Researcher: The target is RsbW, an anti-sigma B factor from an unclassified member of the Actinomycetota, and the chain used here may be just one of its domains. Proteins of this family hold the stress sigma factor B inactive. The binder is a nanobody, numbered sequentially along the chain rather than by an antibody scheme.
Target sequence: MDDYVKIDIPAKAEFVSLGRLALSGLLRSRGGYSEDALDDLKLALTEACSNSVRHAYDHDEGQVHLEFTVHSDRVTLLIRDEGGGFHEEDDDCPECRGFDGLHLAEGGMGMSIIRAVVDGFDLQKPNGGGTVLILTKHRDL
Starting binder sequence: QVQLVESGGGLVQAEGSLRLSCLVSGDISGILFIGWYRQAPGKQREFVARILSNGKIEYADSVRGRFTISKDNSKKTLYLQMGSLQPEDTAVYYCRLLKDTSYWGQGTQVTVSS

Modelled complex:
């Protein structure tokens, strides 16, 4: 039997912490995830929600919809918005530089970080608009 | 291949200061973040501070305002300036670099005595 939490937060930076608290509480109560894994998931959630906040809603009235499903062997995070979202990766450069070569904020860096800290990554663009990001992390304890 | 070597740990009195260093060598292209984690006796390793590739700096709530992360790109060195140290900061401190996978250093011991 999977555990499931659904939470809608305003698409505003100050509410992203609520999503992190919910995720952390769920996974700590269930067990199976190290603090390193929790930190990686919280970083991924923060970057995903920040994309929705920054790019999804010009008029700041929308929501970000979060769904956390804890399976026996993994957790799945679904992050959905109804705005335009951020979906282009401007750092698909194969020769992307380290700290010395790229110091300015660029769009898409959050997506590269998300991909590197989760086990599964799926970005969908529904026909009706918006963005759905589905992330998976396997339990490590 | 990436190698990380921490240094600068030691014994310090409460309210004291210490600066940790992490020397980075090897192929550092494509770094997504670099940061500090720590593991206190009997506890799991926890996040302390990191610098993301876009320059954003993040701190754990427990160290915000007391610790400062910085780097020197020419020396390929990451720093953690730790101020107002408390016994609860006693831990082995690890440097972590994320690119295609995570690379970890061997750790440096910090002991804060009361």
């Amino acid at each position: 039997m999977d555990d499931y939490v659904k939470i809608d937060i305003p698409a505003k930076a100050e509410f992203v912490s609520l999503g992190r608290l919910a995720l952390s509480g769920l996974l700590r109560s269930r067990g199976g995830y190290s603090e390193d894994a929790l930190d990686d998931l919280k970083l991924a959630l923060t970057e995903a929600c920040s994309n929705s906040v920054r790019h999804a809603y010009d008029h700041d009235e929308g929501q970000v919809h979060l769904e956390f499903t804890v399976h026996s062997d993994r957790v799945t995070l679904l992050i959905r918005d109804e705005g335009g979202g951020f979906h282009e990766e401007d750092d698909d450069c194969p020769e992307c530089r380290g700290f010395d070569g790229l110091h300015l904020a660029e769009g898409g860096m959050g997506m590269s970080i998300i991909r590197a800290v989760v086990d599964g990554f799926d970005l969908q663009k529904p026909n009706g608009g918006g963005t759905v990001l589905i992330l998976t992390k396997h339990r490590d304890l | 291949q990436v190698q990380l070597v921490e240094s600068g740990g030691g014994l310090v009195q409460a309210e004291g200061s210490l600066r940790l260093s992490c020397l980075v060598s090897g192929d550092i292209s494509g770094i997504l973040f670099i940061g500090w984690y720590r593991q206190a006796p009997g506890k799991q390793r926890e996040f302390v501070a990191r610098i993301l590739s876009n320059g954003k700096i993040e701190y754990a709530d427990s160290v915000r305002g007391r610790f400062t992360i910085s780097k020197d790109n020419s020396k390929k060195t990451l720093y953690l300036q730790m101020g107002s140290l408390q016994p609860e900061d006693t831990a082995v401190y690890y440097c972590r670099l994320l690119k295609d996978t995570s690379y970890w250093g061997q750790g440096t011991q910090v002991t804060v005595s009361s």
What does the site look like?

Modeller: It is a patchwork of acid and grease. Target helices supply Glu35, Asp36, Asp39, Asp40 and Glu47, with Leu43, Met109, Ile113, Ala116 and Val117 as the oily part; loops add Arg97, Phe99, Asp100 and Leu104. In the starting pose, binder Arg45, Arg50 and Arg96 pair with target Asp36, Asp39 and Asp40, and binder Lys56 pairs with Glu47. Binder Ile31 and Ile34 lie against Phe99, Leu32 against Ser112 and Ile113, and Phe33 against Leu43. Poses and changes in binding alike are computed by a model that scores predicted interfaces; none of it is measured.

Researcher: The starting design is the first reference. Could R50H plus N54W, both in CDR2, cost the binder some of its grip on the target?

Modeller: Yes, the predicted grip loosens by a wide margin, and the reference stays. Arg50 had a salt bridge with target Asp39 and contact with Leu43, while Asn54 only grazed the loop around Leu104 and Met109. The model can't place the variant reliably, so no new contacts can be read. Histidine's weaker positive charge probably serves Asp39 less well, but the bulky Trp54 could be equally to blame.

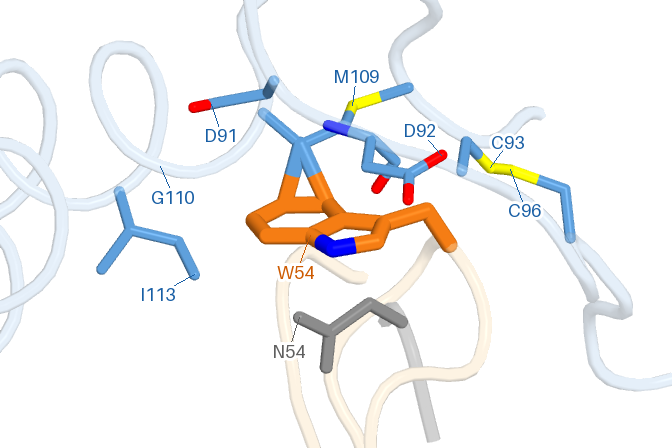
N54W in close-up, old side chain gray and new one orange, with target residues including Cys93, Cys96, Met109 and Ile113 in blue. Each close-up shows one of several predicted models, with close polar atoms joined by dashes; a bond that most other predictions lack is treated as absent in the text.

Researcher: Does the variant with G30S and F33W, both in CDR1, enhance binding of the binder to the target?

Modeller: No, it is predicted to reduce binding, again by a lot. In the reference, Phe33 rests on target Leu43, and Gly30 makes only passing contact with Arg97 and Gly98. The variant's pose is too uncertain to interpret. Tryptophan is larger than phenylalanine and may not fit the same space, though this pairing can't separate the two edits.

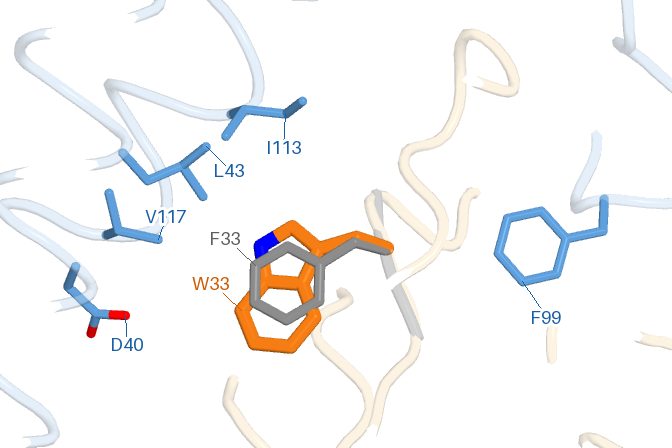
F33W laid onto the earlier design's pose, near target Asp40, Leu43, Phe99, Ile113 and Val117.

Researcher: Next in CDR1 are I31Y and L32I. Do they render the binder less effective at binding the target?

Modeller: Yes, much less effective, by the model's estimate. Ile31 had sat against target Phe99, and Leu32 against Ser112 and Ile113. With both changed, the model no longer commits to a binding pose. I31Y brings a polar hydroxyl to a greasy contact, which may hurt; L32I keeps the size and oiliness but changes the branching. Neither is isolated.

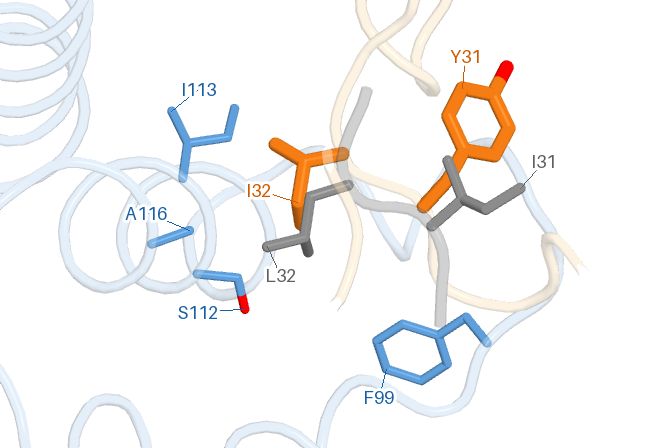
I31Y and L32I in close-up, with target Phe99, Ser112, Ile113 and Ala116.

Researcher: Could G30S in CDR1 with S53T in CDR2 cost the binder some of its grip?

Modeller: No, the grip is predicted to stay about as before, so the reference doesn't change. Ser30 loses the glancing contact Gly30 had with target Arg97 and Gly98. Thr53, in turn, settles against Leu104 and Met109, where Ser53 only brushed Met109. The extra methyl group of threonine plausibly explains that gain, which may offset the loss.

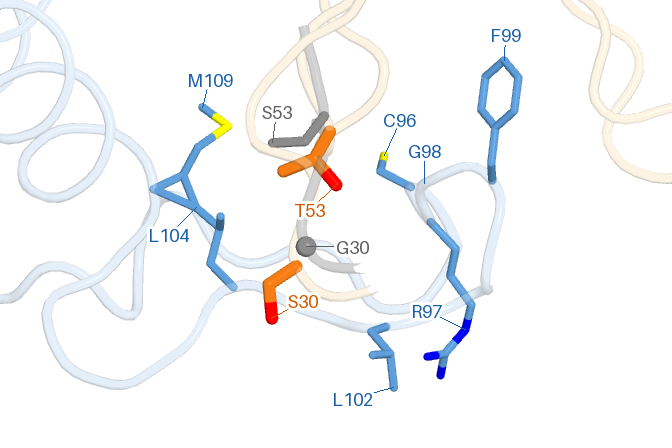
G30S and S53T in close-up, with target Arg97, Gly98, Phe99, Leu104 and Met109 among the residues drawn.

Researcher: Does the R50F, E58Y variant, with both edits in CDR2, enhance binding?

Modeller: No, the model expects a large reduction. Arg50 bridges to target Asp39 and touches Leu43; Glu58 sits near Glu47, an unfavorable meeting of like charges. Removing that repulsion might look helpful, yet the variant has no dependable pose. Phe50 has no charge to offer Asp39, a likely handicap, but E58Y can't be cleared of blame.

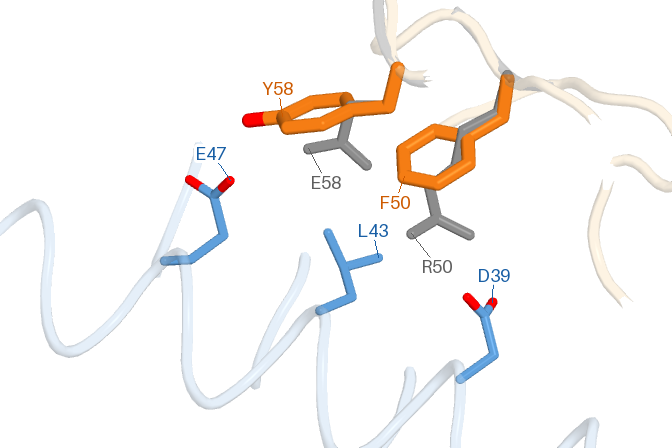
R50F and E58Y laid onto the earlier design's pose, beside target Asp39, Leu43 and Glu47.

Researcher: Do S53A in CDR2 and D100T in CDR3 render the binder less effective at binding the target?

Modeller: No, it is predicted to be more effective, and this variant becomes the reference. Ala53 now nestles against target Leu104 and Met109, where Ser53 had only a light touch on Met109. Asp100 had no lasting contact; Thr100 just reaches Ala116. Swapping a polar side chain for a small oily one suits Leu104 and Met109, and losing a negative charge may suit an acidic target. How much each edit contributes is unknown.

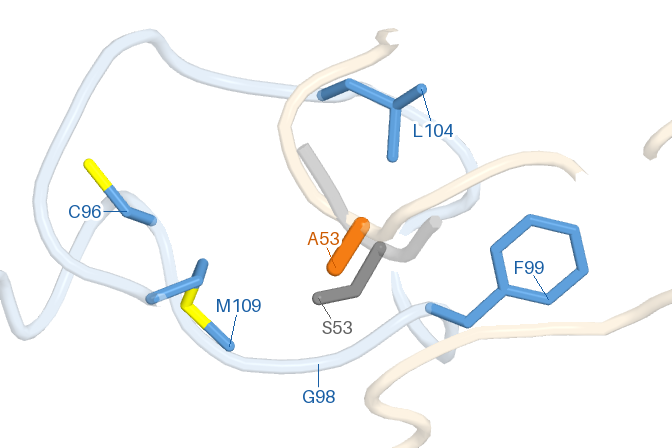
S53A in close-up, with target Cys96, Gly98, Phe99, Leu104 and Met109.

Researcher: Working from that reference, could L32V in CDR1 and G55S in CDR2 cost the binder some of its grip?

Modeller: Yes, the predicted grip loosens, and the reference holds. Val32 keeps target Ile113 but trades Ser112 for Ala116, while position 55 has no lasting contact before or after. The pose shifts: binder Leu52 gains Leu43 and Lys56 gains a salt bridge with Glu47, but Arg45 loses contact with Asp36. Valine's shorter side chain may fill the spot less well, though the mixed contacts don't settle it.

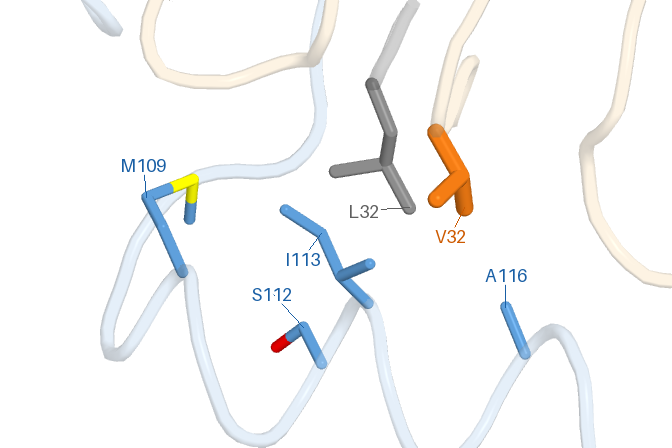
L32V in close-up, with target Met109, Ser112, Ile113 and Ala116.

Researcher: Does the S29N, L32W variant, both edits in CDR1, enhance binding?

Modeller: No, binding is predicted to be essentially unaltered. Trp32 keeps Ser112 and Ile113 on the target and adds Arg97 and Met109. Asn29 gives up a slight touch on Asp100 for light ones around Glu95 and Arg97. The pose moves, adding backbone hydrogen bonds from binder Ile28 and Gly30 to the target's loop, while Ile28 leaves Asp100. The larger aromatic surface explains the wider reach of Trp32, but not why all these gains bring no net benefit.

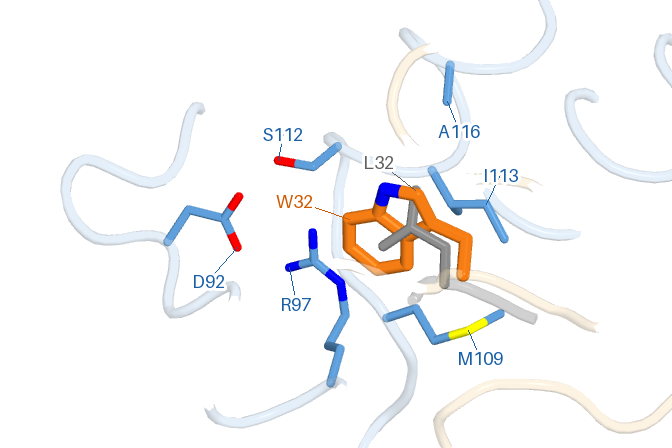
L32W in close-up, with target Arg97, Met109, Ser112, Ile113 and Ala116 among the residues drawn.

Researcher: Do I28T in CDR1 and R96V in CDR3 render the binder less effective?

Modeller: Yes, far less effective, on the model's reckoning. Ile28 had leaned on target Asp100, and Arg96 had formed a salt bridge with Asp40. The predicted pose falls apart as a reliable guide. Valine can't replace arginine's positive charge opposite Asp40, a plausible reason for the drop, but I28T changes at the same time.

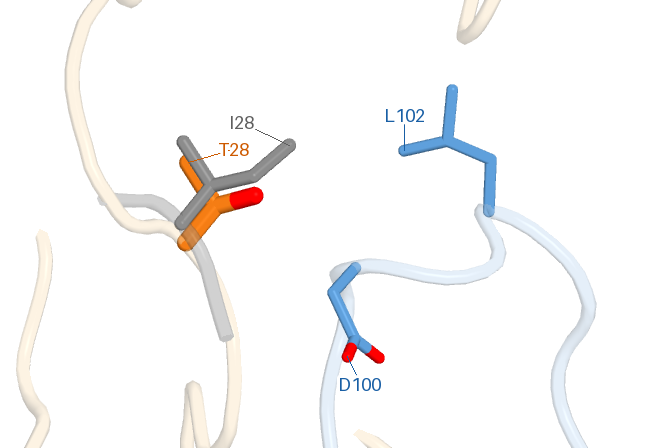
I28T laid onto the earlier design's pose, near target Asp100 and Leu102.

Researcher: Could I28K in CDR1 and L98Y in CDR3 cost the binder some of its grip?

Modeller: Yes, a great deal of it, according to the prediction. Ile28 lies against target Asp100 and Leu98 against Ala116. A lysine near Asp100 sounds attractive on charge alone, yet the model finds no placement it trusts. Without one, the contacts can't say which edit does the damage, or how.

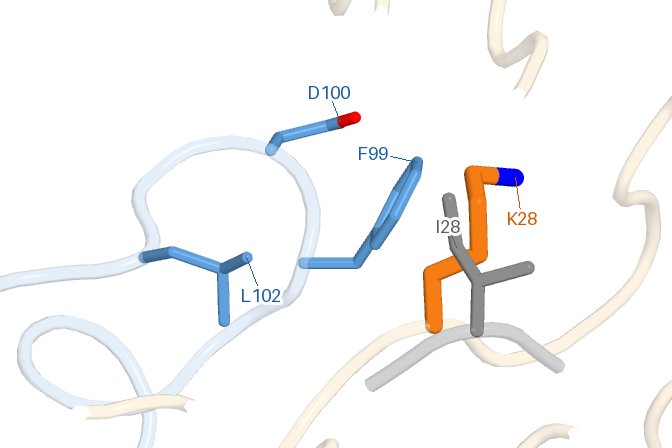
I28K in close-up, with target Phe99, Asp100 and Leu102.

Researcher: Does the variant with N54D and K56R, both in CDR2, enhance binding?

Modeller: Yes, it is predicted to enhance binding, and it becomes the reference. Arg56 forms a salt bridge with target Glu47, whereas Lys56 had no steady partner in the previous reference. Asp54 stays against Met109, as Asn54 did. Elsewhere, binder Leu98 gains Val117, and Glu58 no longer crowds Glu47, but Tyr37 loses its hydrogen bond to Asp39 and Gln44 its contact with Glu35. The new charge pairing is the likeliest help, though N54D comes with it.

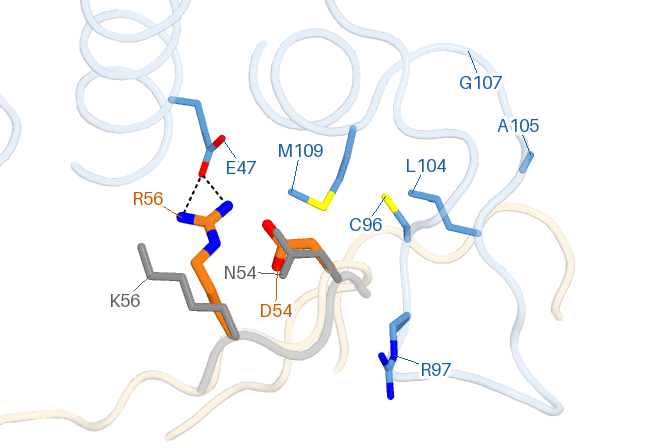
N54D and K56R in close-up, with target Glu47, Cys96, Arg97, Leu104 and Met109 among the residues drawn.

Researcher: Do I28L in CDR1 and I51L in CDR2 render the binder less effective at binding?

Modeller: No; the model rates it about equally effective, so the reference stays. Leu28 swaps target Gly101 and Leu102 for Phe99, and Leu51 swaps Phe99 for Leu102. The pose shifts, with Leu32 reaching Arg97 and Leu98 losing Val117. Leucine and isoleucine are equally oily and alike in size, which fits a near-neutral result.

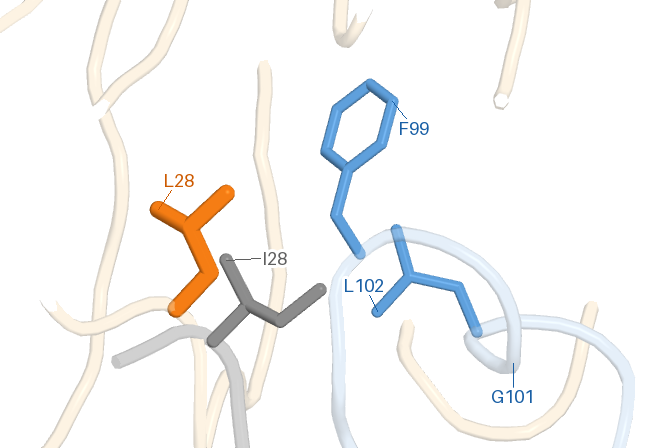
I28L in close-up, with target Phe99, Gly101 and Leu102.

Researcher: Could A53G and R56K, both in CDR2, cost the binder some of its grip?

Modeller: Yes, the grip is predicted to loosen. Gly53 has only a faint hold on target Leu104 and Met109, where Ala53 sat snugly, and Lys56 merely skims Glu47 instead of keeping Arg56's salt bridge. The pose shifts too, and binder Leu98 loses Val117. Less oily surface at 53 and a weaker charge contact at 56 both fit the drop; their shares are unknown.

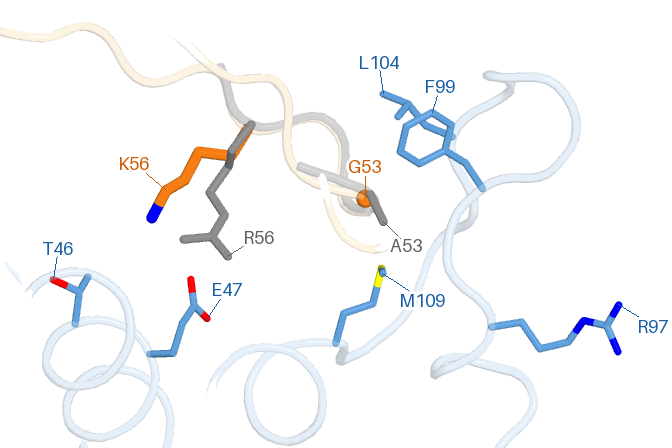
A53G and R56K in close-up, with target Glu47, Phe99, Leu104 and Met109 among the residues drawn.

Researcher: Does the variant with G55L in CDR2 and R96K in CDR3 enhance binding?

Modeller: No, it is predicted to reduce binding. Lys96 keeps the positive charge but only lightly meets target Asp40, losing Arg96's salt bridge. Leu55 adds no more than a faint touch on Leu102. Tyr37 regains its hydrogen bond to Asp39, but Arg45 draws back from Asp36 and Leu98 from Val117. The weakened charge pair at 96 is a reasonable suspect, not a proven one.

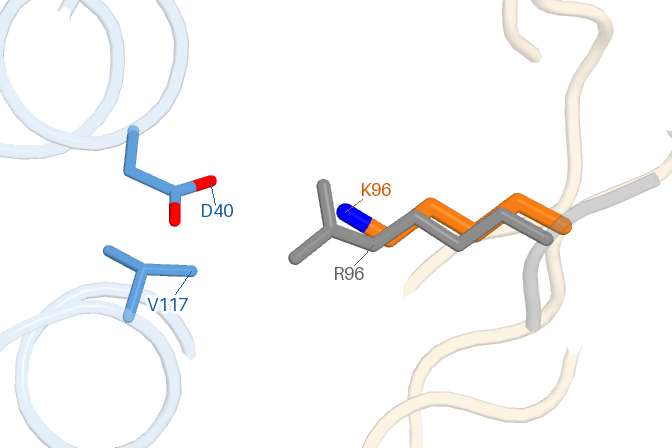
R96K in close-up, with target Asp40 and Val117.

Researcher: Do I34M in CDR1 and L52F in CDR2 render the binder less effective?

Modeller: No, more effective, the model predicts, and this becomes the reference. Phe52 sits firmly against target Leu43 and Ile113, which Leu52 only grazed. Met34 keeps Ile34's contact with Phe99. Binder Tyr37 again bonds to Asp39 and Asp54 gains Cys96, while Arg45 loses some contact with Asp36. Phenylalanine's larger oily surface probably helps at 52, though I34M may contribute.

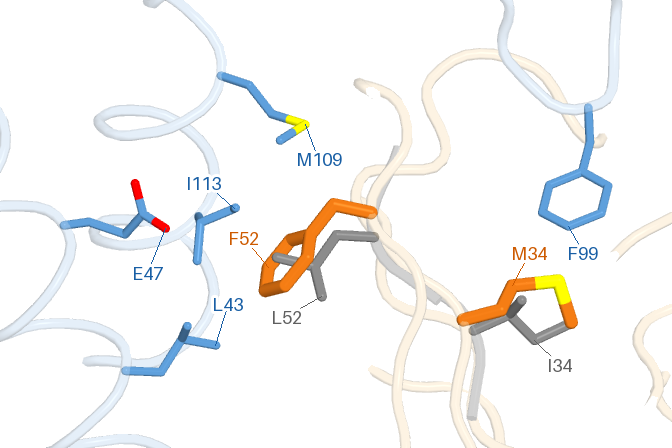
I34M and L52F in close-up, with target Leu43, Glu47, Phe99, Met109 and Ile113.

Researcher: Could L32V in CDR1 with R56K in CDR2 cost the binder some of its grip?

Modeller: Yes, the predicted loss is large. Val32 keeps target Ile113 but drops Ser112, and Lys56 finds no steady partner in place of Glu47. Contacts also vanish from binder Ile28 to Asp100, Tyr37 to Asp39 and Asp54 to Cys96. A smaller side chain and a lost salt bridge both point the same way, so the blame can't be divided.

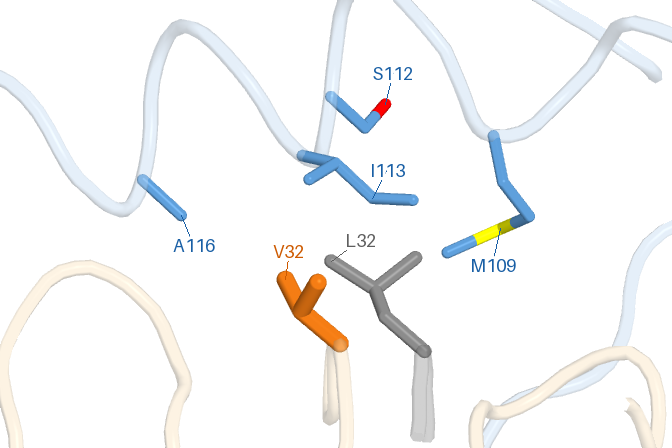
L32V in close-up, with target Met109, Ser112, Ile113 and Ala116.

Researcher: Does the L32R, L98A variant, edited in CDR1 and CDR3, enhance binding?

Modeller: No, it is predicted to reduce binding. Arg32 holds target Met109 and Ser112 but gives up Ile113, and Ala98 loses both Ala116 and Val117. Phe33 picks up Val117, while Tyr37 and Asp54 lose Asp39 and Cys96. Alanine is probably too small to reach what Leu98 covered, and a charged Arg32 suits an oily patch poorly; either could matter.

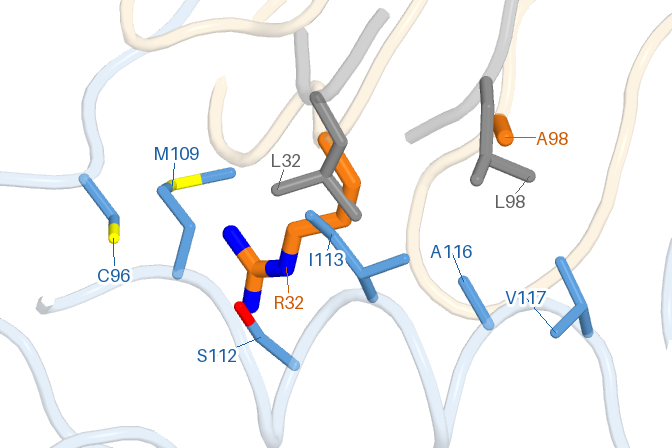
L32R and L98A in close-up, with target Met109, Ser112, Ile113, Ala116 and Val117 among the residues drawn.

Researcher: Which design is the overall best, then?

Modeller: The reference from the I34M, L52F step. It carries S53A, D100T, N54D, K56R, I34M and L52F, and is predicted to bind far better than the start, with moderate confidence in its interface.
Final binder sequence: QVQLVESGGGLVQAEGSLRLSCLVSGDISGILFMGWYRQAPGKQREFVARIFADGRIEYADSVRGRFTISKDNSKKTLYLQMGSLQPEDTAVYYCRLLKTTSYWGQGTQVTVSS

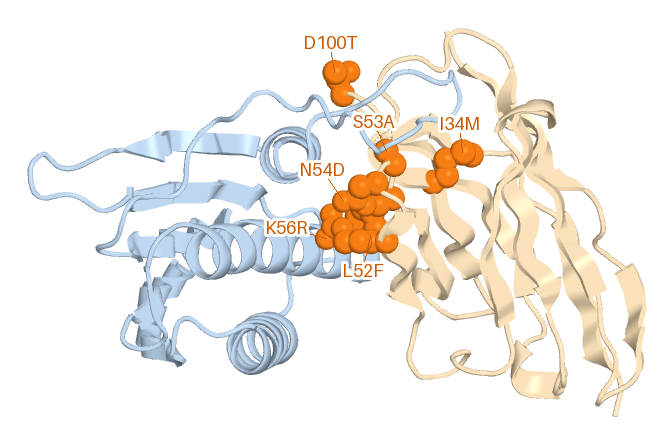
The whole final complex, target pale blue and binder pale orange, with side chains that differ from the start as orange spheres.

Researcher: What does this target want from a binder?

Modeller: The predictions favor arginines facing its acids: Arg50 for Asp39, Arg96 for Asp40 and Arg56 for Glu47, with Arg45 at Asp36, which was never varied. Lysine does worse than arginine at 56 in both steps that try it, and at 96 in one, always alongside another edit.

Between the acids, they favor well-fitted oily side chains: Phe52 on Leu43 and Ile113, Leu98 on Ala116 and Val117, and small Ala53 by Leu104 and Met109. At 32, leucine is the safest choice: isoleucine, valine and arginine all appear in weaker variants, while tryptophan breaks even. Position 28 accepts leucine for isoleucine, but threonine and lysine coincide with large losses. Ile31 and Phe33 also look worth keeping, on one paired test each.

What to avoid, then, is uncharged side chains at 50 or 96, trimming at 53 or 98, and probably bulk at 54. Changes at Gly55 bring no useful contact. Every step pairs two edits, so these are leanings to test one at a time, and whether the final design really binds remains unknown.